The surface that the antibody Fv covered on the DUF2188 domain-containing protein from Microbacterium had contrasting parts: strands bearing aliphatic and aromatic side chains, an acidic turn, and a loop rich in arginine.

Target: MNITWKQADHDVYVATRDGEYAGFVAVDGASHVLHDRHSRRLGSYPSLSAARSALESFGAPASASAHRPRRSARSRRRPSTARSR

Starting Fv: VH: DVQLQESGPSLVKPSQTLSLTCSVTGDSVTRIISSWIRKFPGNRLEYMGYVNFFGEAEYNPSLKSRISITRDTSKNQYYLDLNSVTTEDTATYYCANTLRGYWGQGTLVTVSA VL: DIVLTQSPATLSVTPGNSVSLSCRASQSVSENLHWYQQKSHESPRLLIKYADESVSGIPSRFRGRGRGTRFRLSINSVETEDFGMYFCQQVYDGAWTFGGGTKLEIK

In silico complex, binder last:
Amino acid sequence: MNITWKQADHDVYVATRDGEYAGFVAVDGASHVLHDRHSRRLGSYPSLSAARSALESFGAPASASAHRPRRSARSRRRPSTARSR
Amino acid sequence: DVQLQESGPSLVKPSQTLSLTCSVTGDSVTRIISSWIRKFPGNRLEYMGYVNFFGEAEYNPSLKSRISITRDTSKNQYYLDLNSVTTEDTATYYCANTLRGYWGQGTLVTVSA
Amino acid sequence: DIVLTQSPATLSVTPGNSVSLSCRASQSVSENLHWYQQKSHESPRLLIKYADESVSGIPSRFRGRGRGTRFRLSINSVETEDFGMYFCQQVYDGAWTFGGGTKLEIK
Repeated sequence: MNITWKQADHDVYVATRDGEYAGFVAVDGASHVLHDRHSRRLGSYPSLSAARSALESFGAPASASAHRPRRSARSRRRPSTARSR
Repeated sequence: DVQLQESGPSLVKPSQTLSLTCSVTGDSVTRIISSWIRKFPGNRLEYMGYVNFFGEAEYNPSLKSRISITRDTSKNQYYLDLNSVTTEDTATYYCANTLRGYWGQGTLVTVSA
Repeated sequence: DIVLTQSPATLSVTPGNSVSLSCRASQSVSENLHWYQQKSHESPRLLIKYADESVSGIPSRFRGRGRGTRFRLSINSVETEDFGMYFCQQVYDGAWTFGGGTKLEIK
């Protein structure tokens, strides 16, 4: 994965992953608010570096990472009525 | 001092394409998320879509088959095209930067035979 | 589509009193919800973004809270310029649906 960052405004940093828009960080004082490519808020971080690292984690290919954030644990444990009955 | 101004026809016939322009001053269209929103009679708001920092659009799924949002960075403008309009498309149309909260004044477009 | 239900439809208040406006989503939108004000003959104005995030230039008497399906906008010590329409908007799915609005009017 290759994430490139560009400053779009004095308080906005925009990310691309492999040439495609991947999200942005909006800075408000010490708060660095990360958004995905659909403008959803992903989290707030104490530094630009922390926000950038977090985007790399959210953007990691599913097959390349088994250590997903705690929220995705619910989707991993699908209610399993066994897939074949 | 960022300003957004809608321009285009106030009357469009059914089945035609509604085309509107948003002119941006005081900032660059490459530095904002450029949105279109409309308000129907009866005060119902509908988000239509936006174009992102790189000129890529995302649309309300209900409009996806007939909407296009584009921009021209050299003119510092972005555009709405809504195809195959009906009288149900009569509304006040706003261009907006919803990240920063700037809105144009709005323009009433009536779709009538 | 995600439906946002705002209540009450109309809220009458004497200036100086505090109010709370409700927005309920038909499914979770996490914190992806904005609040707007629209006064007569004016364009909408963004008040609160992402449920609770302040917006530059908005008075501190406006505060948002909530997560998931239940959201509230509070206005402490309502001022005469606060009367008008208030809308919530979800920005979780691609429809980015607005609620039907609450009219805040003088009692």

All structures and binding effects here were computed, not measured, and may be mistaken. Numbering is sequential along each chain; binder residues carry VH or VL, and unlabelled residues belong to the target. Each round was compared with the parent, the best design up to that point.

## Round 1: VL 94

VL p.Gly94Pro was predicted to be neutral and was not retained. Neither residue made steady contact from this CDR-L3 position. The pose shifted: VL Tyr50 gained a hydrogen bond to His35 and VL Asp93 a salt bridge to Arg40, while VL Trp96 left Ser39. These changes may have offset one another.

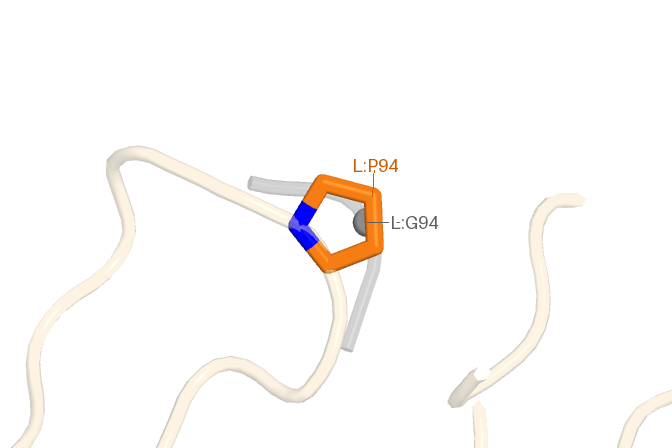
VL p.Gly94Pro, with the old side chain gray and the new orange; target residues, blue in later views, are too distant to appear. Here and below, any dashes link polar atoms that lie close in one sampled model; some don't hold up in repeat predictions, and the text doesn't count them.

## Round 2: VL 92

VL p.Tyr92Trp scored level with the parent, which stayed. Both aromatic residues lay against Arg40 and hydrogen-bonded to it through their own backbone. That bond needs no particular side chain, and the larger ring apparently added nothing.

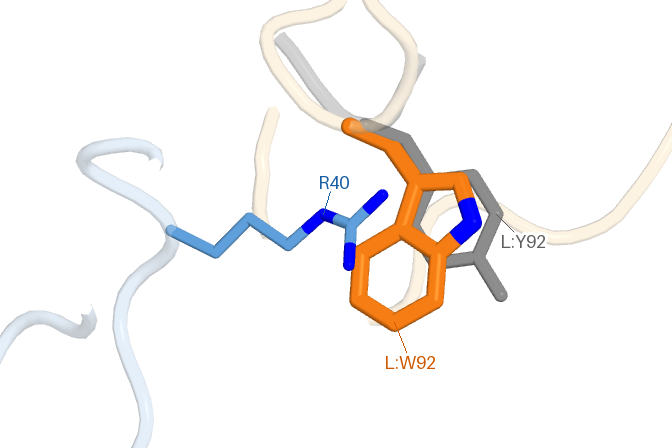
VL p.Tyr92Trp beside Arg40, with the old binder superimposed on the new pose.

## Round 3: VH 52 and VL 92

VH p.Asn52Ser with VL p.Tyr92Lys underperformed in silico and was discarded. VH Asn52, in CDR-H2, had rested against Tyr21, and VL Tyr92 against Arg40; the variant could not be placed reliably. Serine may have been too short, or lysine repelled by the arginine, but the effects were inseparable.

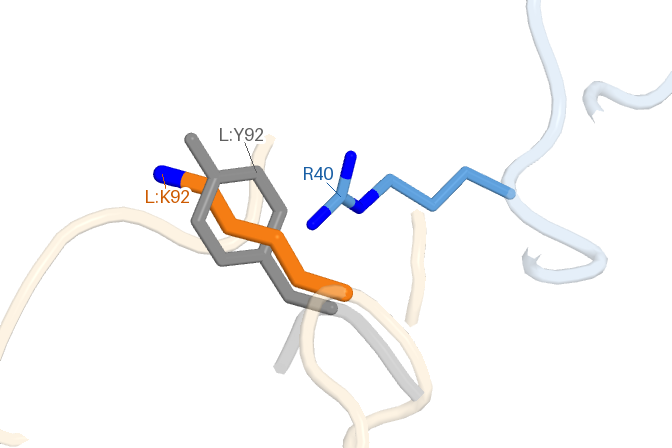
VL p.Tyr92Lys near Arg40, with the variant superimposed on the parent's pose.

## Round 4: VL 50

With VL p.Tyr50Met, the modelled interface deteriorated, and the parent stood. This CDR-L2 tyrosine had contacted His35, Arg40 and Arg41 and hydrogen-bonded to the Ser39 backbone. Methionine, which has neither ring nor hydroxyl, left the binding geometry uncertain.

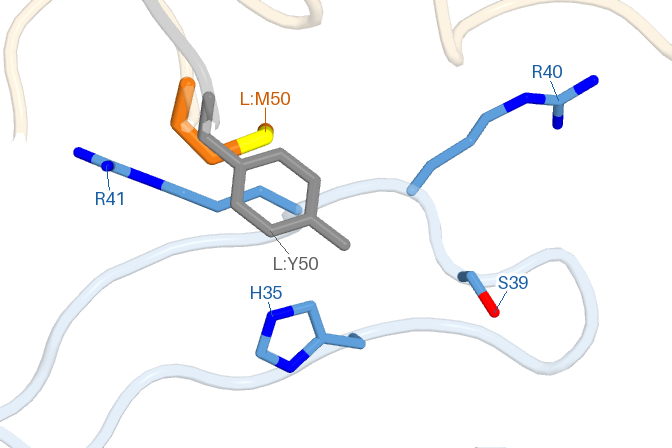
VL p.Tyr50Met among His35, Ser39, Arg40 and Arg41, superimposed on the parent's pose.

## Round 5: VH 52 and VL 52

VH p.Asn52Ser, this time with VL p.Asp52Gly, scored below the parent and was dropped. No dependable pose emerged. Besides shortening the residue against Tyr21, the pair removed the CDR-L2 carboxylate that had formed a salt bridge with Arg41. Either change could have been responsible.

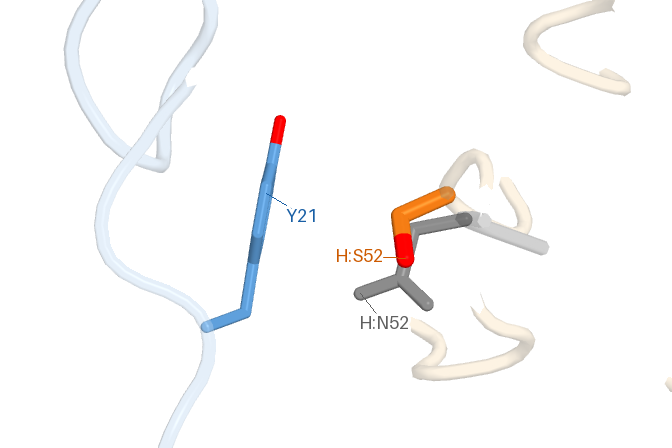
VH p.Asn52Ser next to Tyr21.

## Round 6: VL 50 and 93

VL p.Tyr50Arg and VL p.Asp93Thr were together predicted to destabilize the complex and were not kept. The variant's placement was unreliable. VL Asp93 had lacked a steady partner, so suspicion fell on exchanging the tyrosine for a positive charge beside Arg40 and Arg41.

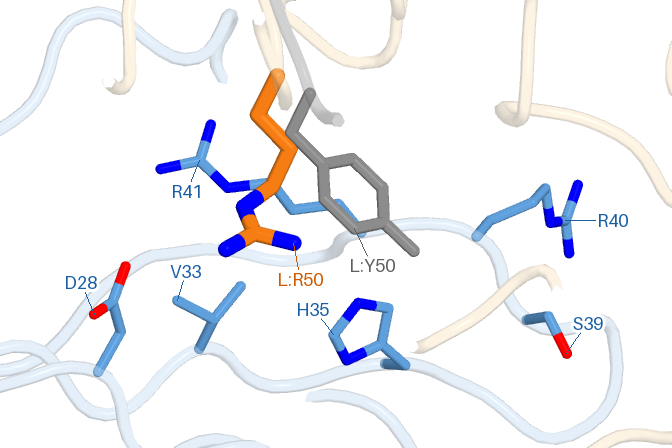
VL p.Tyr50Arg near His35, Ser39, Arg40 and Arg41.

## Round 7: VL 31 and 96

The combination of VL p.Glu31Gln and VL p.Trp96Leu was predicted to be deleterious, leaving the parent in place. VL Glu31, in CDR-L1, had paired with Arg41, and VL Trp96, in CDR-L3, had lain against Ser39. Glutamine keeps the length but cannot form a salt bridge, a plausible cost, although the uncertain pose left the cause open.

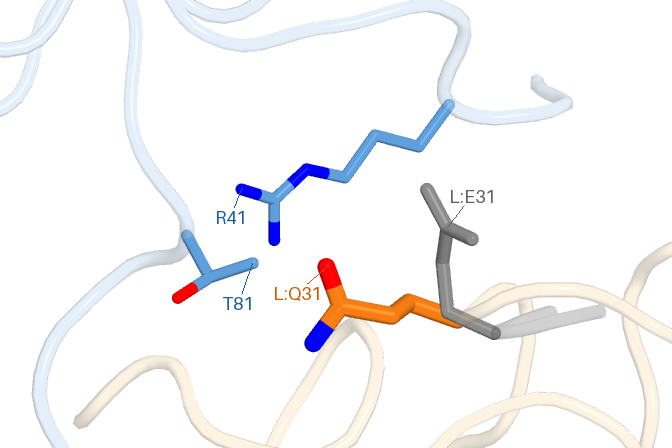
VL p.Glu31Gln with Arg41 and Thr81.

## Round 8: VH 56 and VL 50

VH p.Glu56Arg with VL p.Tyr50Phe underperformed in silico and was set aside. VH Glu56 had only grazed Tyr21, and the variant found no trustworthy pose. Phenylalanine preserved the ring but lacked the hydroxyl. Every replacement of VL Tyr50 had now scored lower, suggesting that its phenol suited this polar loop, though only methionine was tested alone.

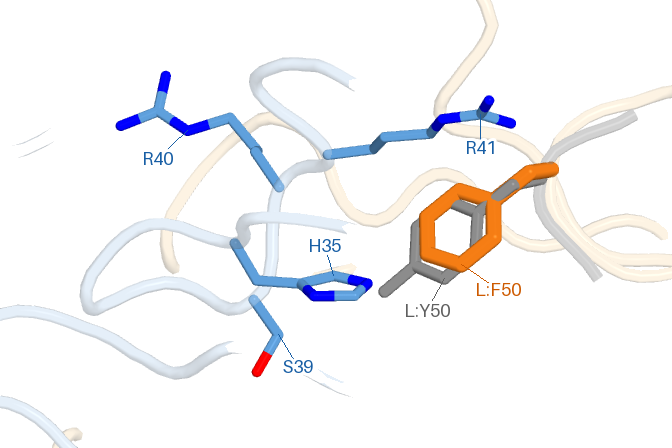
VL p.Tyr50Phe amid His35, Ser39, Arg40 and Arg41.

## Round 9: VL 32 and 96

With VL p.Asn32Gln and VL p.Trp96Lys, the modelled interface improved, and this variant became the parent. VL Asn32 had lain against Arg40 and hydrogen-bonded to the Arg41 backbone; glutamine only brushed those residues. VL Lys96 had no steady contact in place of the tryptophan's with Ser39.

As the pose shifted, VH Tyr50 moved its hydrogen bond from the Arg37 backbone to Ser39, while VL Glu31 stopped packing against Arg41 and VL Tyr50 against His35. These contacts did not explain the gain, and neither mutation could be credited alone.

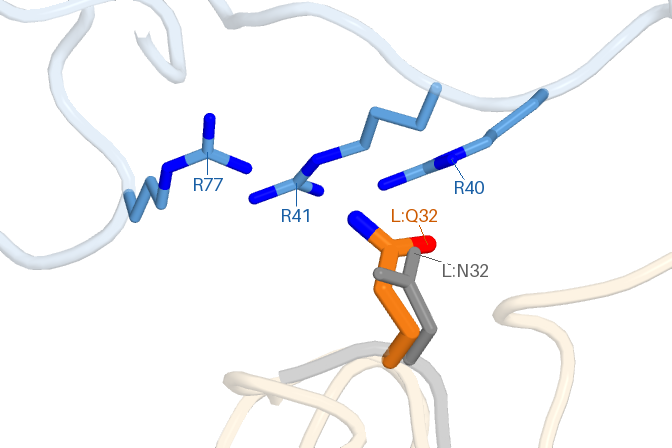
VL p.Asn32Gln with Arg40, Arg41 and Arg77, the old binder superimposed on the new pose.

## Round 10: VH 99 and VL 52

VH p.Leu99Val plus VL p.Asp52Ser scored below the new parent and went no further. Its pose was unresolved. VL Asp52 no longer had a steady partner, whereas VH Leu99, in CDR-H3, had rested on Phe24. The shorter valine may have failed to reach that ring.

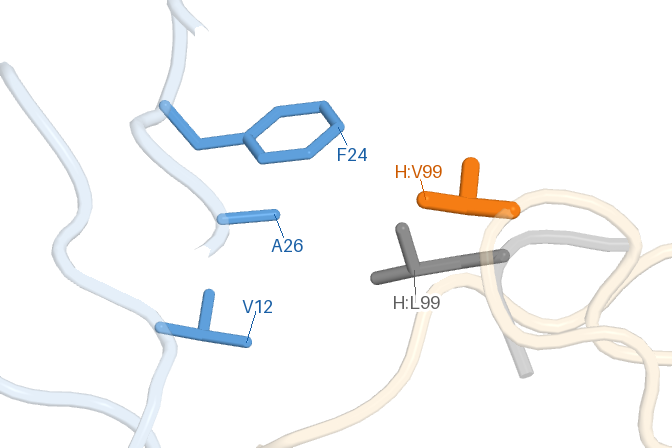
VH p.Leu99Val facing Val12, Phe24 and Ala26.

## Round 11: VH 58

VH p.Glu58Thr was predicted to destabilize the complex and was rejected. The CDR-H2 glutamate had lain against His38 and hydrogen-bonded to it. With threonine the Fv could not be positioned confidently, suggesting that the glutamate's reach or charge mattered.

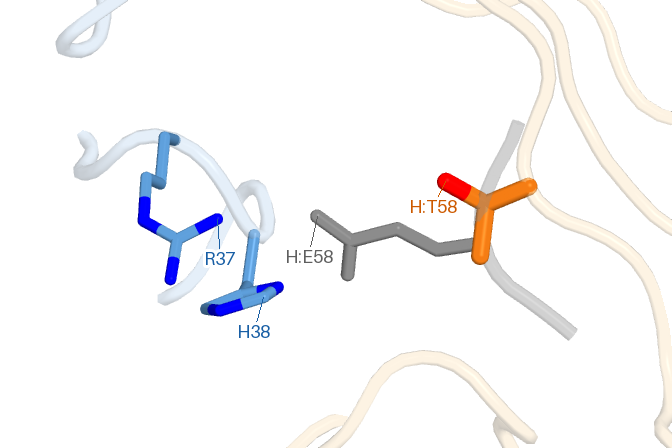
VH p.Glu58Thr near Arg37 and His38.

## Round 12: VH 53 and VL 49

After VH p.Phe53Met and VL p.Lys49Tyr, the modelled interface deteriorated, so neither was kept. VH Phe53, in CDR-H2, had covered Val12, Val14, Tyr21 and Phe24, and the framework residue VL Lys49 had formed a salt bridge with Asp28. Altered packing or the lost charge could account for the result; no reliable pose was available to distinguish them.

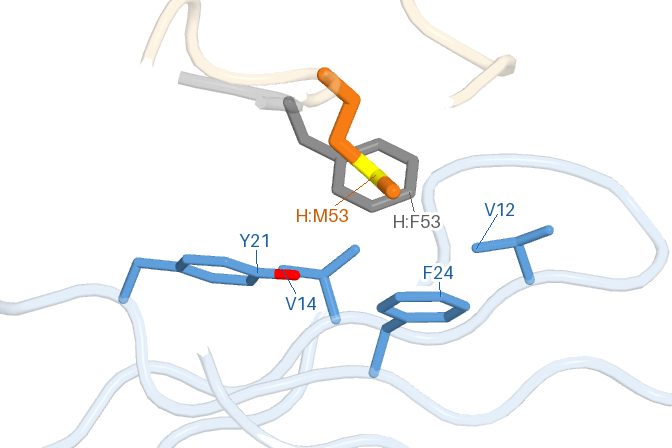
VH p.Phe53Met over Val12, Val14, Tyr21 and Phe24.

## Round 13: VH 53

VH p.Phe53Trp underperformed in silico, and the parent remained. Tryptophan kept the phenylalanine's partners and also reached Ala8, but the pose moved and VH Tyr50 returned from Ser39 to the Arg37 backbone. The extra bulk may have displaced the Fv from a better position.

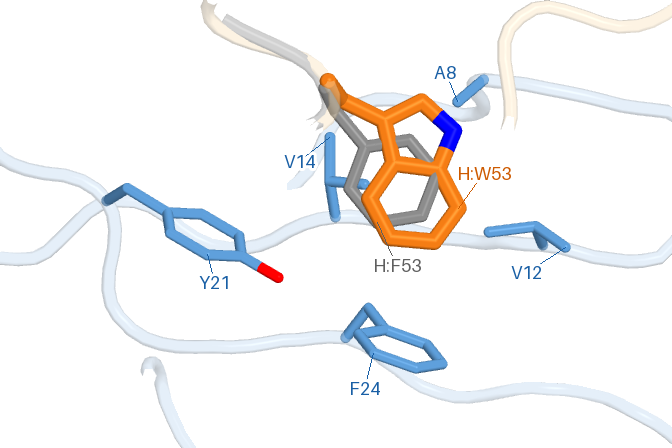
VH p.Phe53Trp against Ala8, Val12, Val14, Tyr21 and Phe24.

## Round 14: VH 53

VH p.Phe53Pro scored far above the parent and replaced it. Proline retained Val12 and Phe24 but gave up Val14 and Tyr21. The pose shifted, and VL Lys96 gained a hydrogen bond to the His38 backbone. A compact residue that restricts the backbone, unlike methionine or tryptophan, may have shaped CDR-H2 so that the whole Fv sat better.

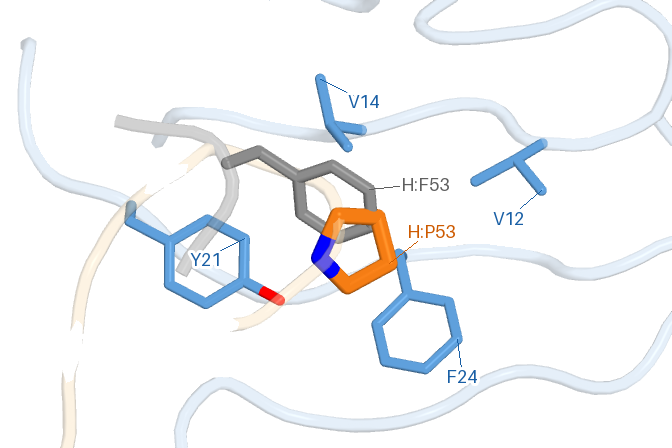
VH p.Phe53Pro with Val12, Val14, Tyr21 and Phe24.

## Round 15: VH 32 and 54

VH p.Ile32Gln together with VH p.Phe54Tyr was predicted to be beneficial and was carried forward. VH position 32, in CDR-H1, had no steady contact before or after. VH Tyr54 covered Val14, Thr16 and Tyr21 as phenylalanine had, and VH Glu56 now settled against Tyr21. Both mutations added polarity while preserving that packing, but their contributions were not separated.

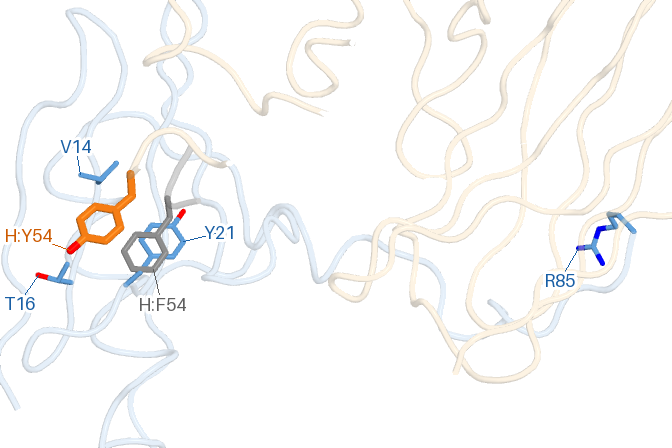
VH p.Phe54Tyr with Val14, Thr16, Tyr21 and Arg85.

## The resulting design

The best design overall came from round 15 and carried VH p.Ile32Gln, p.Phe53Pro and p.Phe54Tyr with VL p.Asn32Gln and p.Trp96Lys. It scored far above the starting Fv, with a confidently predicted interface.

Final Fv: VH: DVQLQESGPSLVKPSQTLSLTCSVTGDSVTRQISSWIRKFPGNRLEYMGYVNPYGEAEYNPSLKSRISITRDTSKNQYYLDLNSVTTEDTATYYCANTLRGYWGQGTLVTVSA VL: DIVLTQSPATLSVTPGNSVSLSCRASQSVSEQLHWYQQKSHESPRLLIKYADESVSGIPSRFRGRGRGTRFRLSINSVETEDFGMYFCQQVYDGAKTFGGGTKLEIK

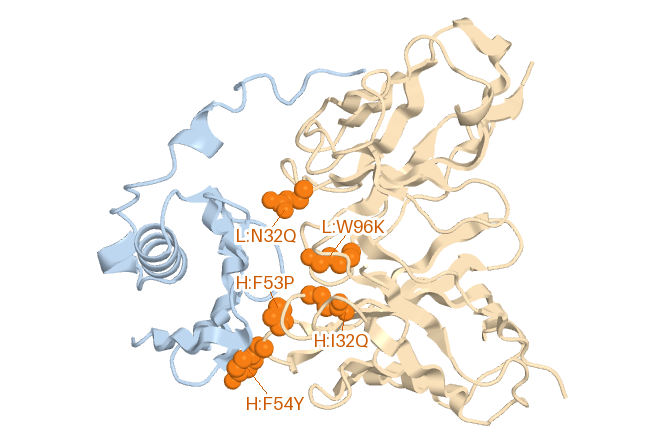
The final complex, target pale blue and binder pale orange, with side chains that differ from the start shown as orange spheres.

On the strands, the predictions favored close hydrophobic fit: compact VH Pro53 on Val12 and Phe24, VH Ile33 and VH Leu99 on Phe24, and an aromatic ring at VH 54 across Val14, Thr16 and Tyr21. The acidic turn was met by VH Arg31 and VH Arg100 at Asp11, and by VH Ser28 and VH Thr30 at Asp9, although these were never varied.

Along the basic loop, the models favored hydrogen bonds and complementary charge. VH Glu58 engaged His38, while VH Tyr50 and VL Lys96 bonded to His38 and Ser39. VL Gln32 reached the Arg41 backbone, VL Tyr50 lay against Arg41, and either tyrosine or tryptophan at VL 92 suited Arg40. VL Glu53 paired with Arg41, and VL Glu31 with Arg77.

The predictions argued against enlarging VH 53, shortening VH Glu58 to threonine, or replacing VL Tyr50. Less certainly, because the evidence came from paired mutations, they also disfavored trimming VH Asn52 or VH Leu99, neutralizing VL Glu31, and placing positive side chains at VL 50 or 92, against the target's arginines.